# Design review: a nanobody against an Snf7 family protein

The target is an Snf7 family protein from Mesangiospermae.

Target sequence: MGNTEKLLNQIMELKFTSKSLQRQARKCNKDEKSEKLKVKKAIEKGNMDGARIYAENTIRKRTEQMNYLRLASRLDAVAARLDTQAKMFTINKSMSNIVNL

Starting nanobody: QVQLQESGGGLVQAGGSLRLSCAASGTIADIQAMGWYRQAPGKERELVAGILRVGVTKYADSVKGRFTISRDNAKNTVYLQMNSLKPEDTAVYYCAVGKEPSLFREEDMDYWGQGTQVTVSS

A model of the two together, with the target as the first chain:
Amino acid sequence: MGNTEKLLNQIMELKFTSKSLQRQARKCNKDEKSEKLKVKKAIEKGNMDGARIYAENTIRKRTEQMNYLRLASRLDAVAARLDTQAKMFTINKSMSNIVNL
Amino acid sequence: QVQLQESGGGLVQAGGSLRLSCAASGTIADIQAMGWYRQAPGKERELVAGILRVGVTKYADSVKGRFTISRDNAKNTVYLQMNSLKPEDTAVYYCAVGKEPSLFREEDMDYWGQGTQVTVSS
């Protein structure tokens, strides 16, 4: 009970970190689209070795995006669980006040 | 400007333990990612372990179960406990920090230490 401020701060830090990871995932998505365009241009010029390299980069950026989103989702789940715990403490305090009337 | 001071390196026999420390000083608000990297002679530098401000960790497969990363947010200090050391762990160990959460890629880290030598003899 004496750690309610610490719990709220942890929730805020988790949410901030999750949103930062989501921003990084969006950067990876932009990079993936850029690599896809390089694949298209390499094929048009007949540069098949270059096209293969750019295709591999595309897959790598997609994997990076997925890893950022997975971590963000895990942090969101932890934050949601802690938020529920914080609300349960508030509800219990409110019920105690009602009972004492 | 962030300055990083590594300590705790040295010579140890195989099977032994070392604890590395890295304290960050200077303009140190918002250090989100801290990590340890290593570079053995003739090899590329690789991630050993990383830790986010919120406590999420990542380890190289080669050190899982033997090394433990931790941090003290109040002191802006990161630690690497290295147990069951092997000659293959011999390398220069670098501390690095980043202002944003990351997956601990080298390009994500904003500041680097000068490195500390760890030598594991057979």

All structures and binding outcomes here are computed predictions, and none has been measured.

## CDR1 and the loops near target Q24 and L71

Step 1 is A33V, in the binder's CDR1 (numbering is sequential along each chain). Under this edit, the interface is predicted to become stronger. The starting design has no reliable placement on the target, whereas the variant has one. V33 makes no consistent contact with the target, so any effect is presumably indirect, perhaps through support of the neighbouring loops. The variant becomes the template, the best design so far, on which further edits are made.

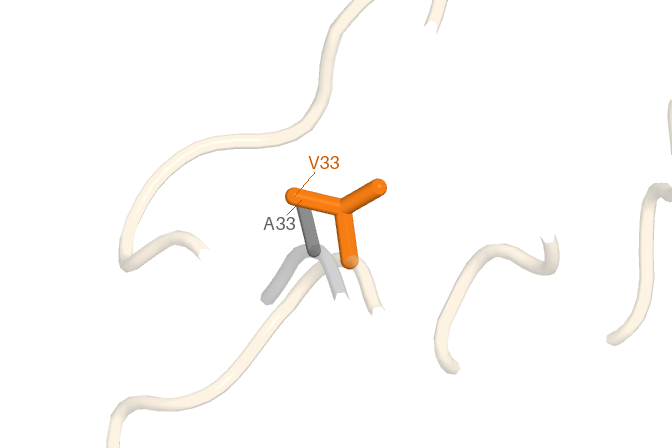
Close-up of A33V, with the old side chain gray and the new one orange; target residues, blue where shown, are too distant to be drawn here. Each close-up shows one of several predicted models, with close polar atoms joined by dashes; the text counts only contacts that most of the models share.

Step 2, E100R in CDR3, seems not to matter for predicted binding. Glutamate and arginine both just graze target Q24. Tolerance of a reversed charge suggests that its sign counts for little here. The template keeps E100.

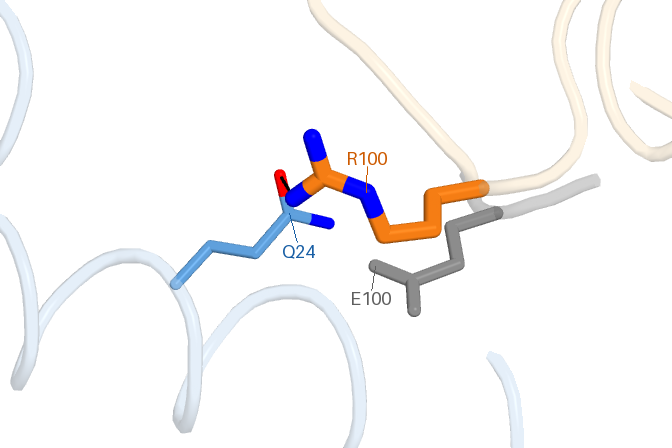
E100R beside target Q24.

Step 3 is L52P, in CDR2. In the model, this variant seems to bind far less strongly than the template. Binder L52 only brushes target L71, yet with proline the nanobody has no convincing docked position. Proline restricts the backbone and removes much of leucine's hydrophobic reach, and either change could unsettle CDR2. L52 stays.

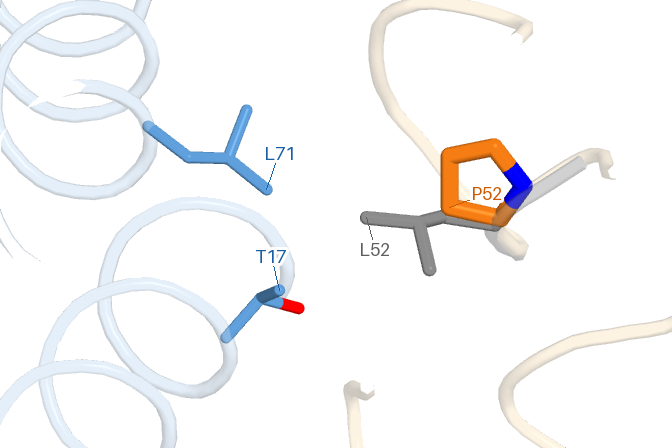
L52P laid onto the template's pose, with target T17 and L71.

Step 4 is E100S. For this variant, modelled binding probably deteriorates. The template has only marginal contact between binder E100 and target Q24, but the serine variant cannot be placed reliably. Since arginine is tolerated, a long side chain may matter more than a particular charge. The edit is dropped.

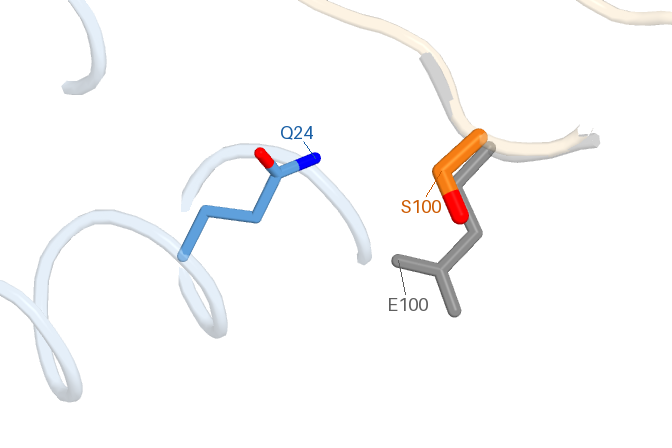
E100S beside target Q24.

## CDR2 and CDR3 along the target helices

Step 5 is K58N, in CDR2, and predicted affinity goes up. Neither lysine nor asparagine holds a steady contact with the target, but the interface shifts elsewhere. Binder V56 moves from target L71 to L75, and binder R105 gains a hydrogen bond to target Y68. Binder E107 also comes near target E64, a potentially repulsive pairing of acids. Removing the long, positive lysine may let the loops sit better overall. K58N joins A33V in the template.

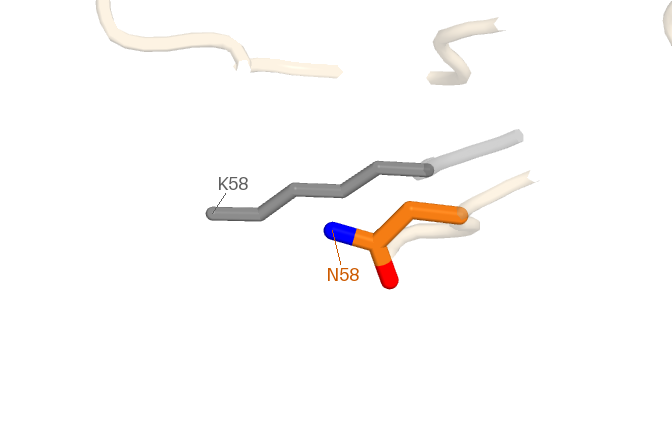
K58N, with no target residue near enough to draw.

Step 6 is S102D, in CDR3. Under this edit, the interface is expected to become much weaker. Binder S102 lightly touches target L21, Y68 and L71, and with aspartate no dependable complex emerges. A larger, charged group probably fits poorly against this mostly hydrophobic patch, where it would shed water without finding a counter-charge. Serine stays.

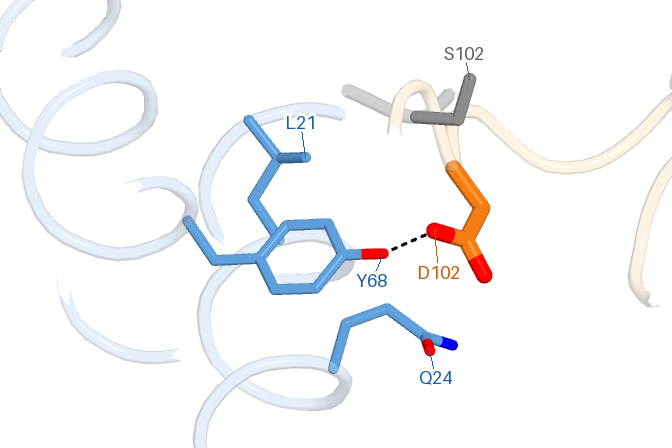
S102D with target L21, Q24 and Y68.

Step 7, L103V in CDR3, seems to hurt predicted binding. Valine rests against target N67 and Y68, as leucine does. Binder L52 gains packing with target L71, but binder V54 loses target T17, and the hydrogen bond from binder R105 to target Y68 disappears. The shorter side chain may keep its partners only by drawing the nanobody into a poorer fit. The template is unchanged.

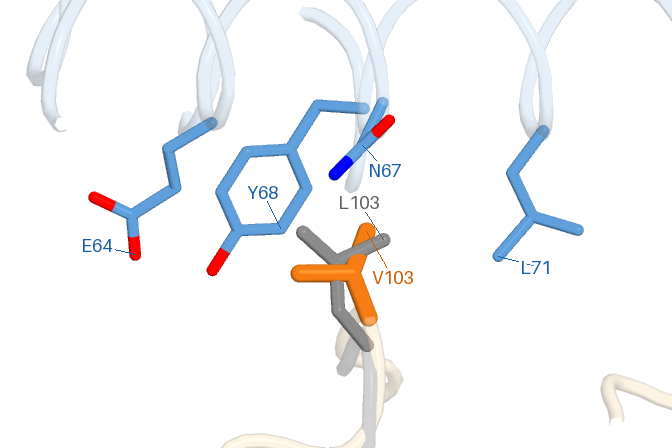
L103V with target E64, N67, Y68 and L71.

Step 8 is R53L, in CDR2. This variant appears in the model to bind less strongly than the template. Binder R53 forms a salt bridge with target E13, while leucine finds no lasting partner. The like-charge approach of binder E107 to target E64 also goes away, but that apparently does not make up for the lost ion pair. R53 is retained.

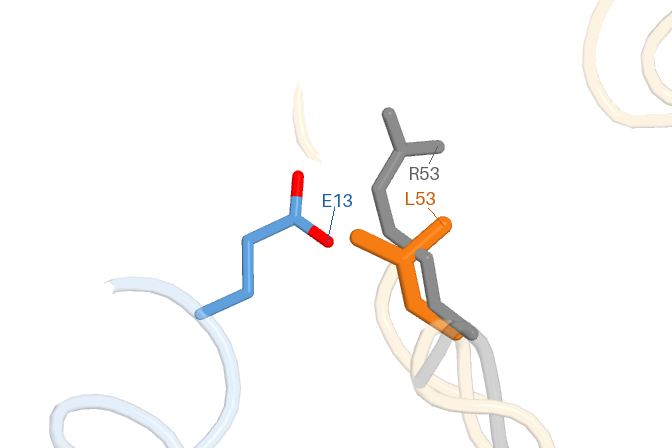
R53L beside target E13.

Step 9 is P101W, in CDR3, and computed binding deteriorates sharply. Binder P101 nestles against target T17, S20 and L21, with its backbone hydrogen-bonded to target Q24. The tryptophan variant has no well-defined binding mode. Its bulky ring probably cannot fit so close to the helix, and the loop may also miss proline's rigidity. P101 stays.

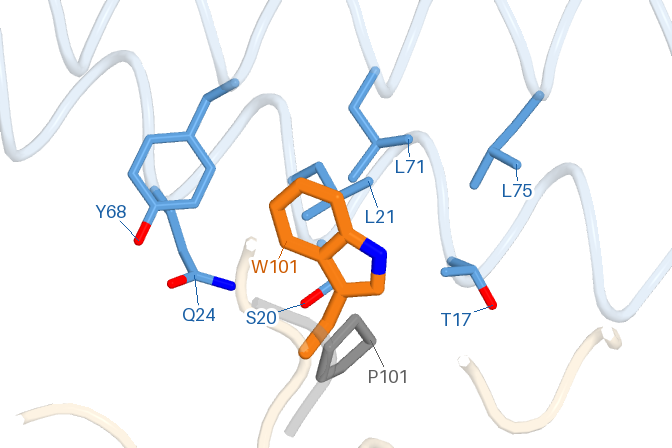
P101W laid onto the template's pose, with target residues including T17, S20, L21 and Q24.

Step 10 is S102Y, and predicted affinity goes down steeply. Serine's light contacts with target L21, Y68 and L71 give way to an uncertain placement of the whole nanobody. An aromatic ring could suit those neighbours chemically, so this result, together with S102D, suggests a shortage of room. The edit is discarded.

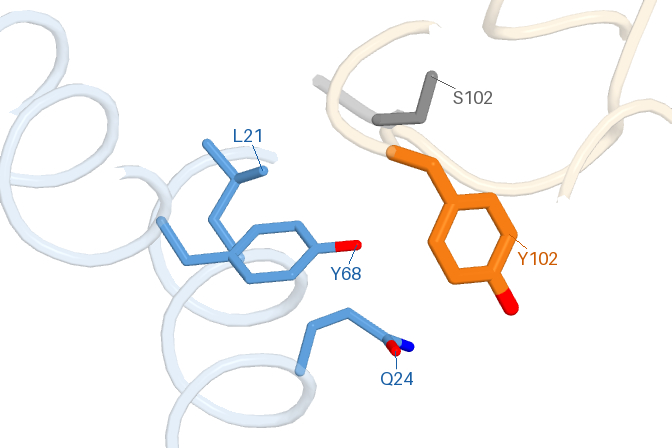
S102Y with target L21, Q24 and Y68.

## The patches around target L14 and Y68

Step 11 is V54F, in CDR2. Under this edit, the modelled interface becomes far weaker. Binder V54 fits among target E13, L14, T17 and L75, and the phenylalanine variant fails to dock convincingly. Both side chains are hydrophobic, which points to size or shape as the likely problem. The template keeps valine.

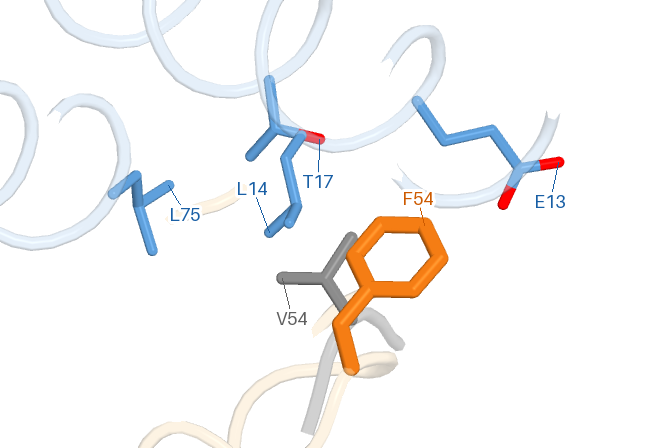
V54F among target E13, L14, T17 and L75.

Step 12, D108W in CDR3, seems to harm computed binding. Binder D108 only skims target Y68, and tryptophan leaves the arrangement of the complex in doubt. So faint a contact does not explain the loss, though aspartate may help shape the loop. D108 stays.

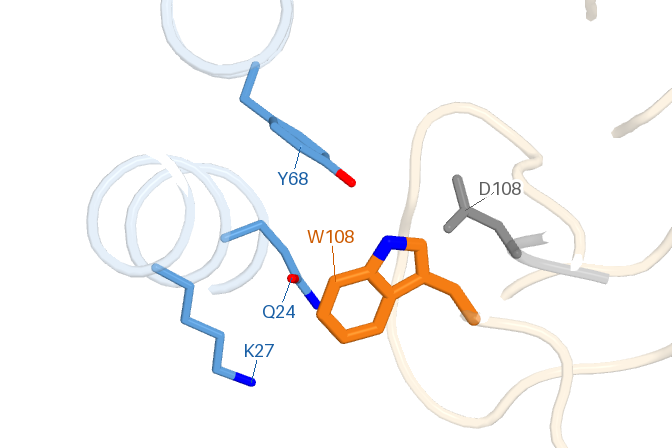
D108W with target Q24, K27 and Y68.

Step 13 is V54E. This variant is predicted to bind much less strongly than the template. Valine's packing with target E13, L14, T17 and L75 is replaced by no trustworthy pose at all. Glutamate would put a negative charge next to two leucines and another glutamate. Taken with V54F, this suggests that the site needs something both compact and nonpolar, and V54 remains.

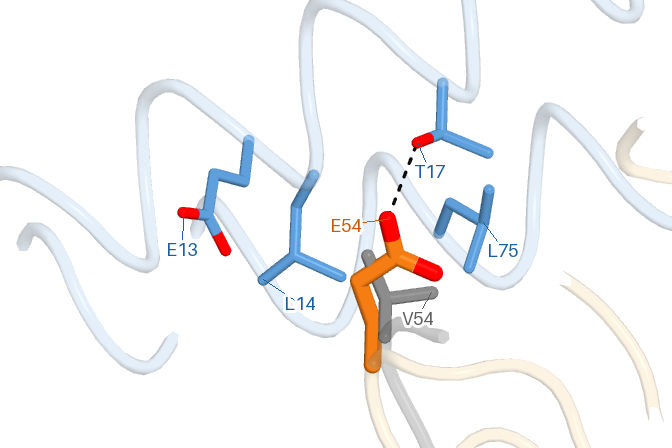
V54E among target E13, L14, T17 and L75.

Step 14 is L103Q. For this variant, modelled binding probably deteriorates a great deal. Leucine lies against target N67 and Y68, whereas the glutamine variant finds no settled position. The two are similar in size, so the likely cost is a polar amide where a hydrocarbon surface meets the tyrosine. The edit is not kept.

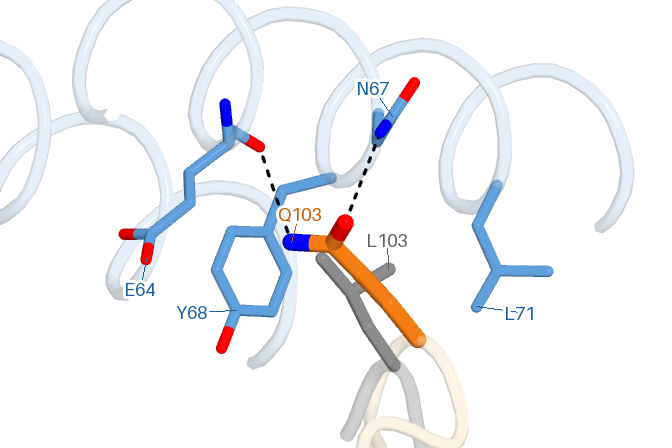
L103Q with target E64, N67, Y68 and L71.

## CDR1 and the surface around target L71

Step 15 is I31F, in CDR1, and predicted affinity stays about the same. Neither residue engages the target consistently. Binder V56 loses its packing with target L75, without an evident overall cost. The template keeps I31.

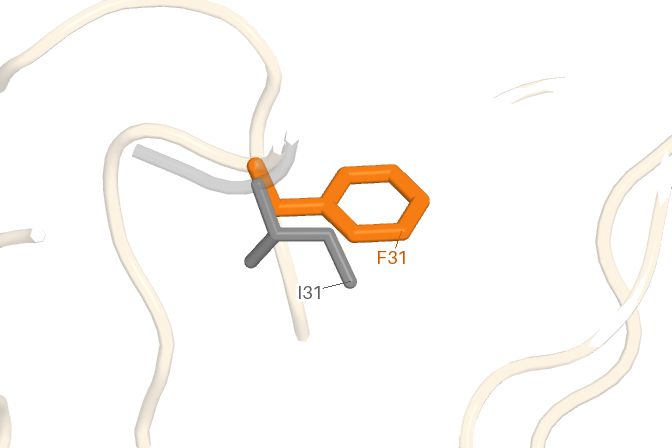
I31F, with no target residue near enough to draw.

Step 16 is L103I. Under this edit, the interface is predicted to strengthen. Isoleucine keeps target N67 and Y68 and also reaches target E64. In CDR2, binder L52 now packs against target L71 and L75, and binder T57 gains a backbone hydrogen bond to target R74, although binder R105 loses its bond to target Y68. Given the valine and glutamine results, the position seems to favor a hydrophobe of leucine's size, with isoleucine's branching giving the better fit. L103I is carried forward.

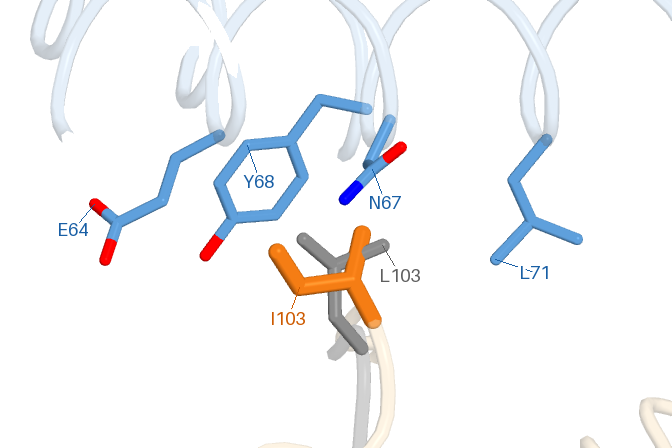
L103I with target E64, N67, Y68 and L71.

Step 17, L52F in CDR2, seems to help predicted binding greatly. Leucine contacts target L71 and L75, whereas phenylalanine gives up L75 and spans target T17, L21 and L71. Binder N58 and I103 also close onto target L71. The broad ring plausibly fills hydrophobic space between the two helical segments, which proline could not do. L52F enters the template.

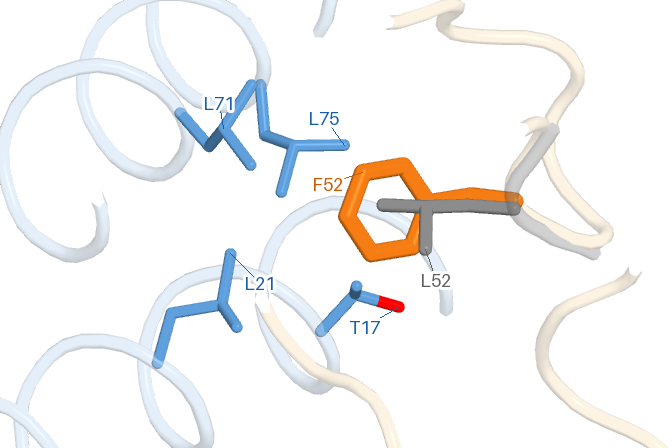
L52F with target T17, L21, L71 and L75.

Step 18 is S102G. In the model, this variant seems to bind about as strongly as the template. Glycine retains faint contacts with target L21, Y68 and L71 and adds one with target Q24, while binder P101 loses its packing with target L21. The serine hydroxyl thus looks dispensable, consistent with a position that mainly needs to be small. S102 stays.

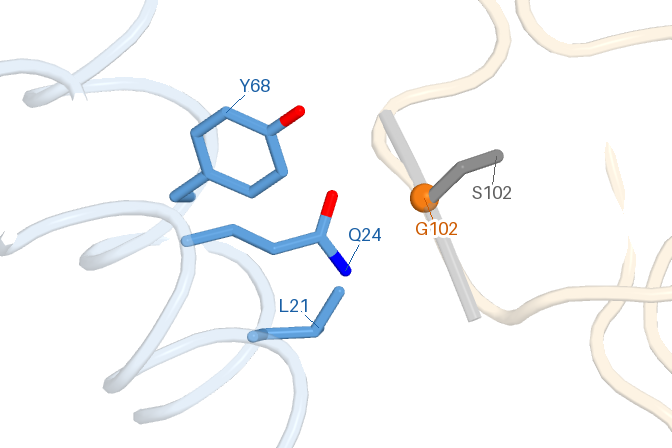
S102G with target L21, Q24 and Y68.

Step 19 is M109F, in CDR3. For this variant, computed binding probably persists unchanged. Neither methionine nor phenylalanine makes a stable contact with the target, which may be why the swap has little effect. The template keeps M109.

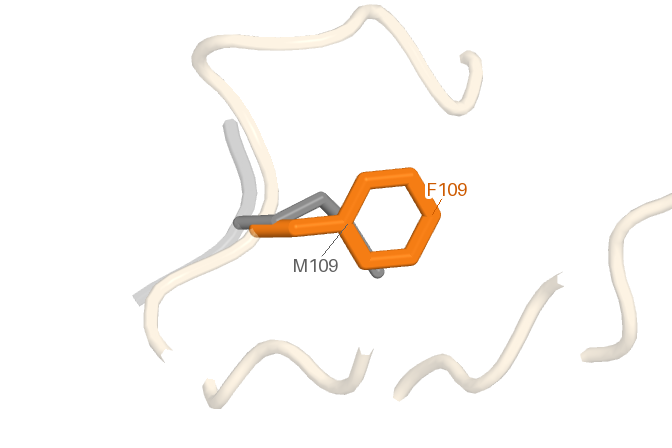
M109F, with no target residue near enough to draw.

## The whole interface

The best design carries A33V+L52F+K58N+L103I. It is predicted to bind far better than the starting nanobody, and its interface is modelled with confidence.

Final sequence: QVQLQESGGGLVQAGGSLRLSCAASGTIADIQVMGWYRQAPGKERELVAGIFRVGVTNYADSVKGRFTISRDNAKNTVYLQMNSLKPEDTAVYYCAVGKEPSIFREEDMDYWGQGTQVTVSS

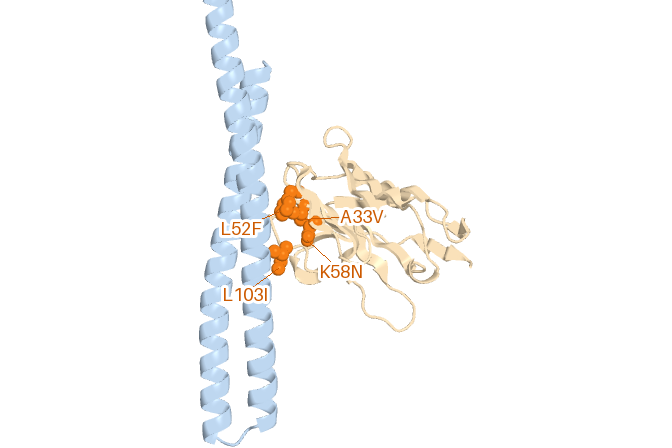
The final complex, with the target pale blue, the binder pale orange and the side chains that differ from the start as orange spheres.

The predictions favor a binder that covers the helical surface around target T17, L21, Y68, L71 and L75 with closely fitted, mostly nonpolar side chains from CDR2 and CDR3. Target L71 is central, contacted by binder F52, N58, I103 and F104. Among the binder residues tried, the preference is for an aromatic ring at 52, a compact valine at 54, proline at 101, a small residue at 102 and isoleucine at 103. Binder V33 and N58 are also favored, though neither has a steady target contact when introduced.

Around this core, the predictions favor keeping the salt bridge from binder R53 to target E13. Binder R105 forms another with target E64, and backbone hydrogen bonds link binder T57 to target R74 and binder P101 to target Q24. Like charges remain close between binder K64 and target R74, binder R105 and target K61, and binder E107 and target E64, but no step tests these pairs directly.

The changes to avoid in the binder, by these predictions, are bulk or negative charge at 54 and 102, tryptophan at 101 or 108, proline at 52, serine at 100, and a shorter or polar side chain at 103.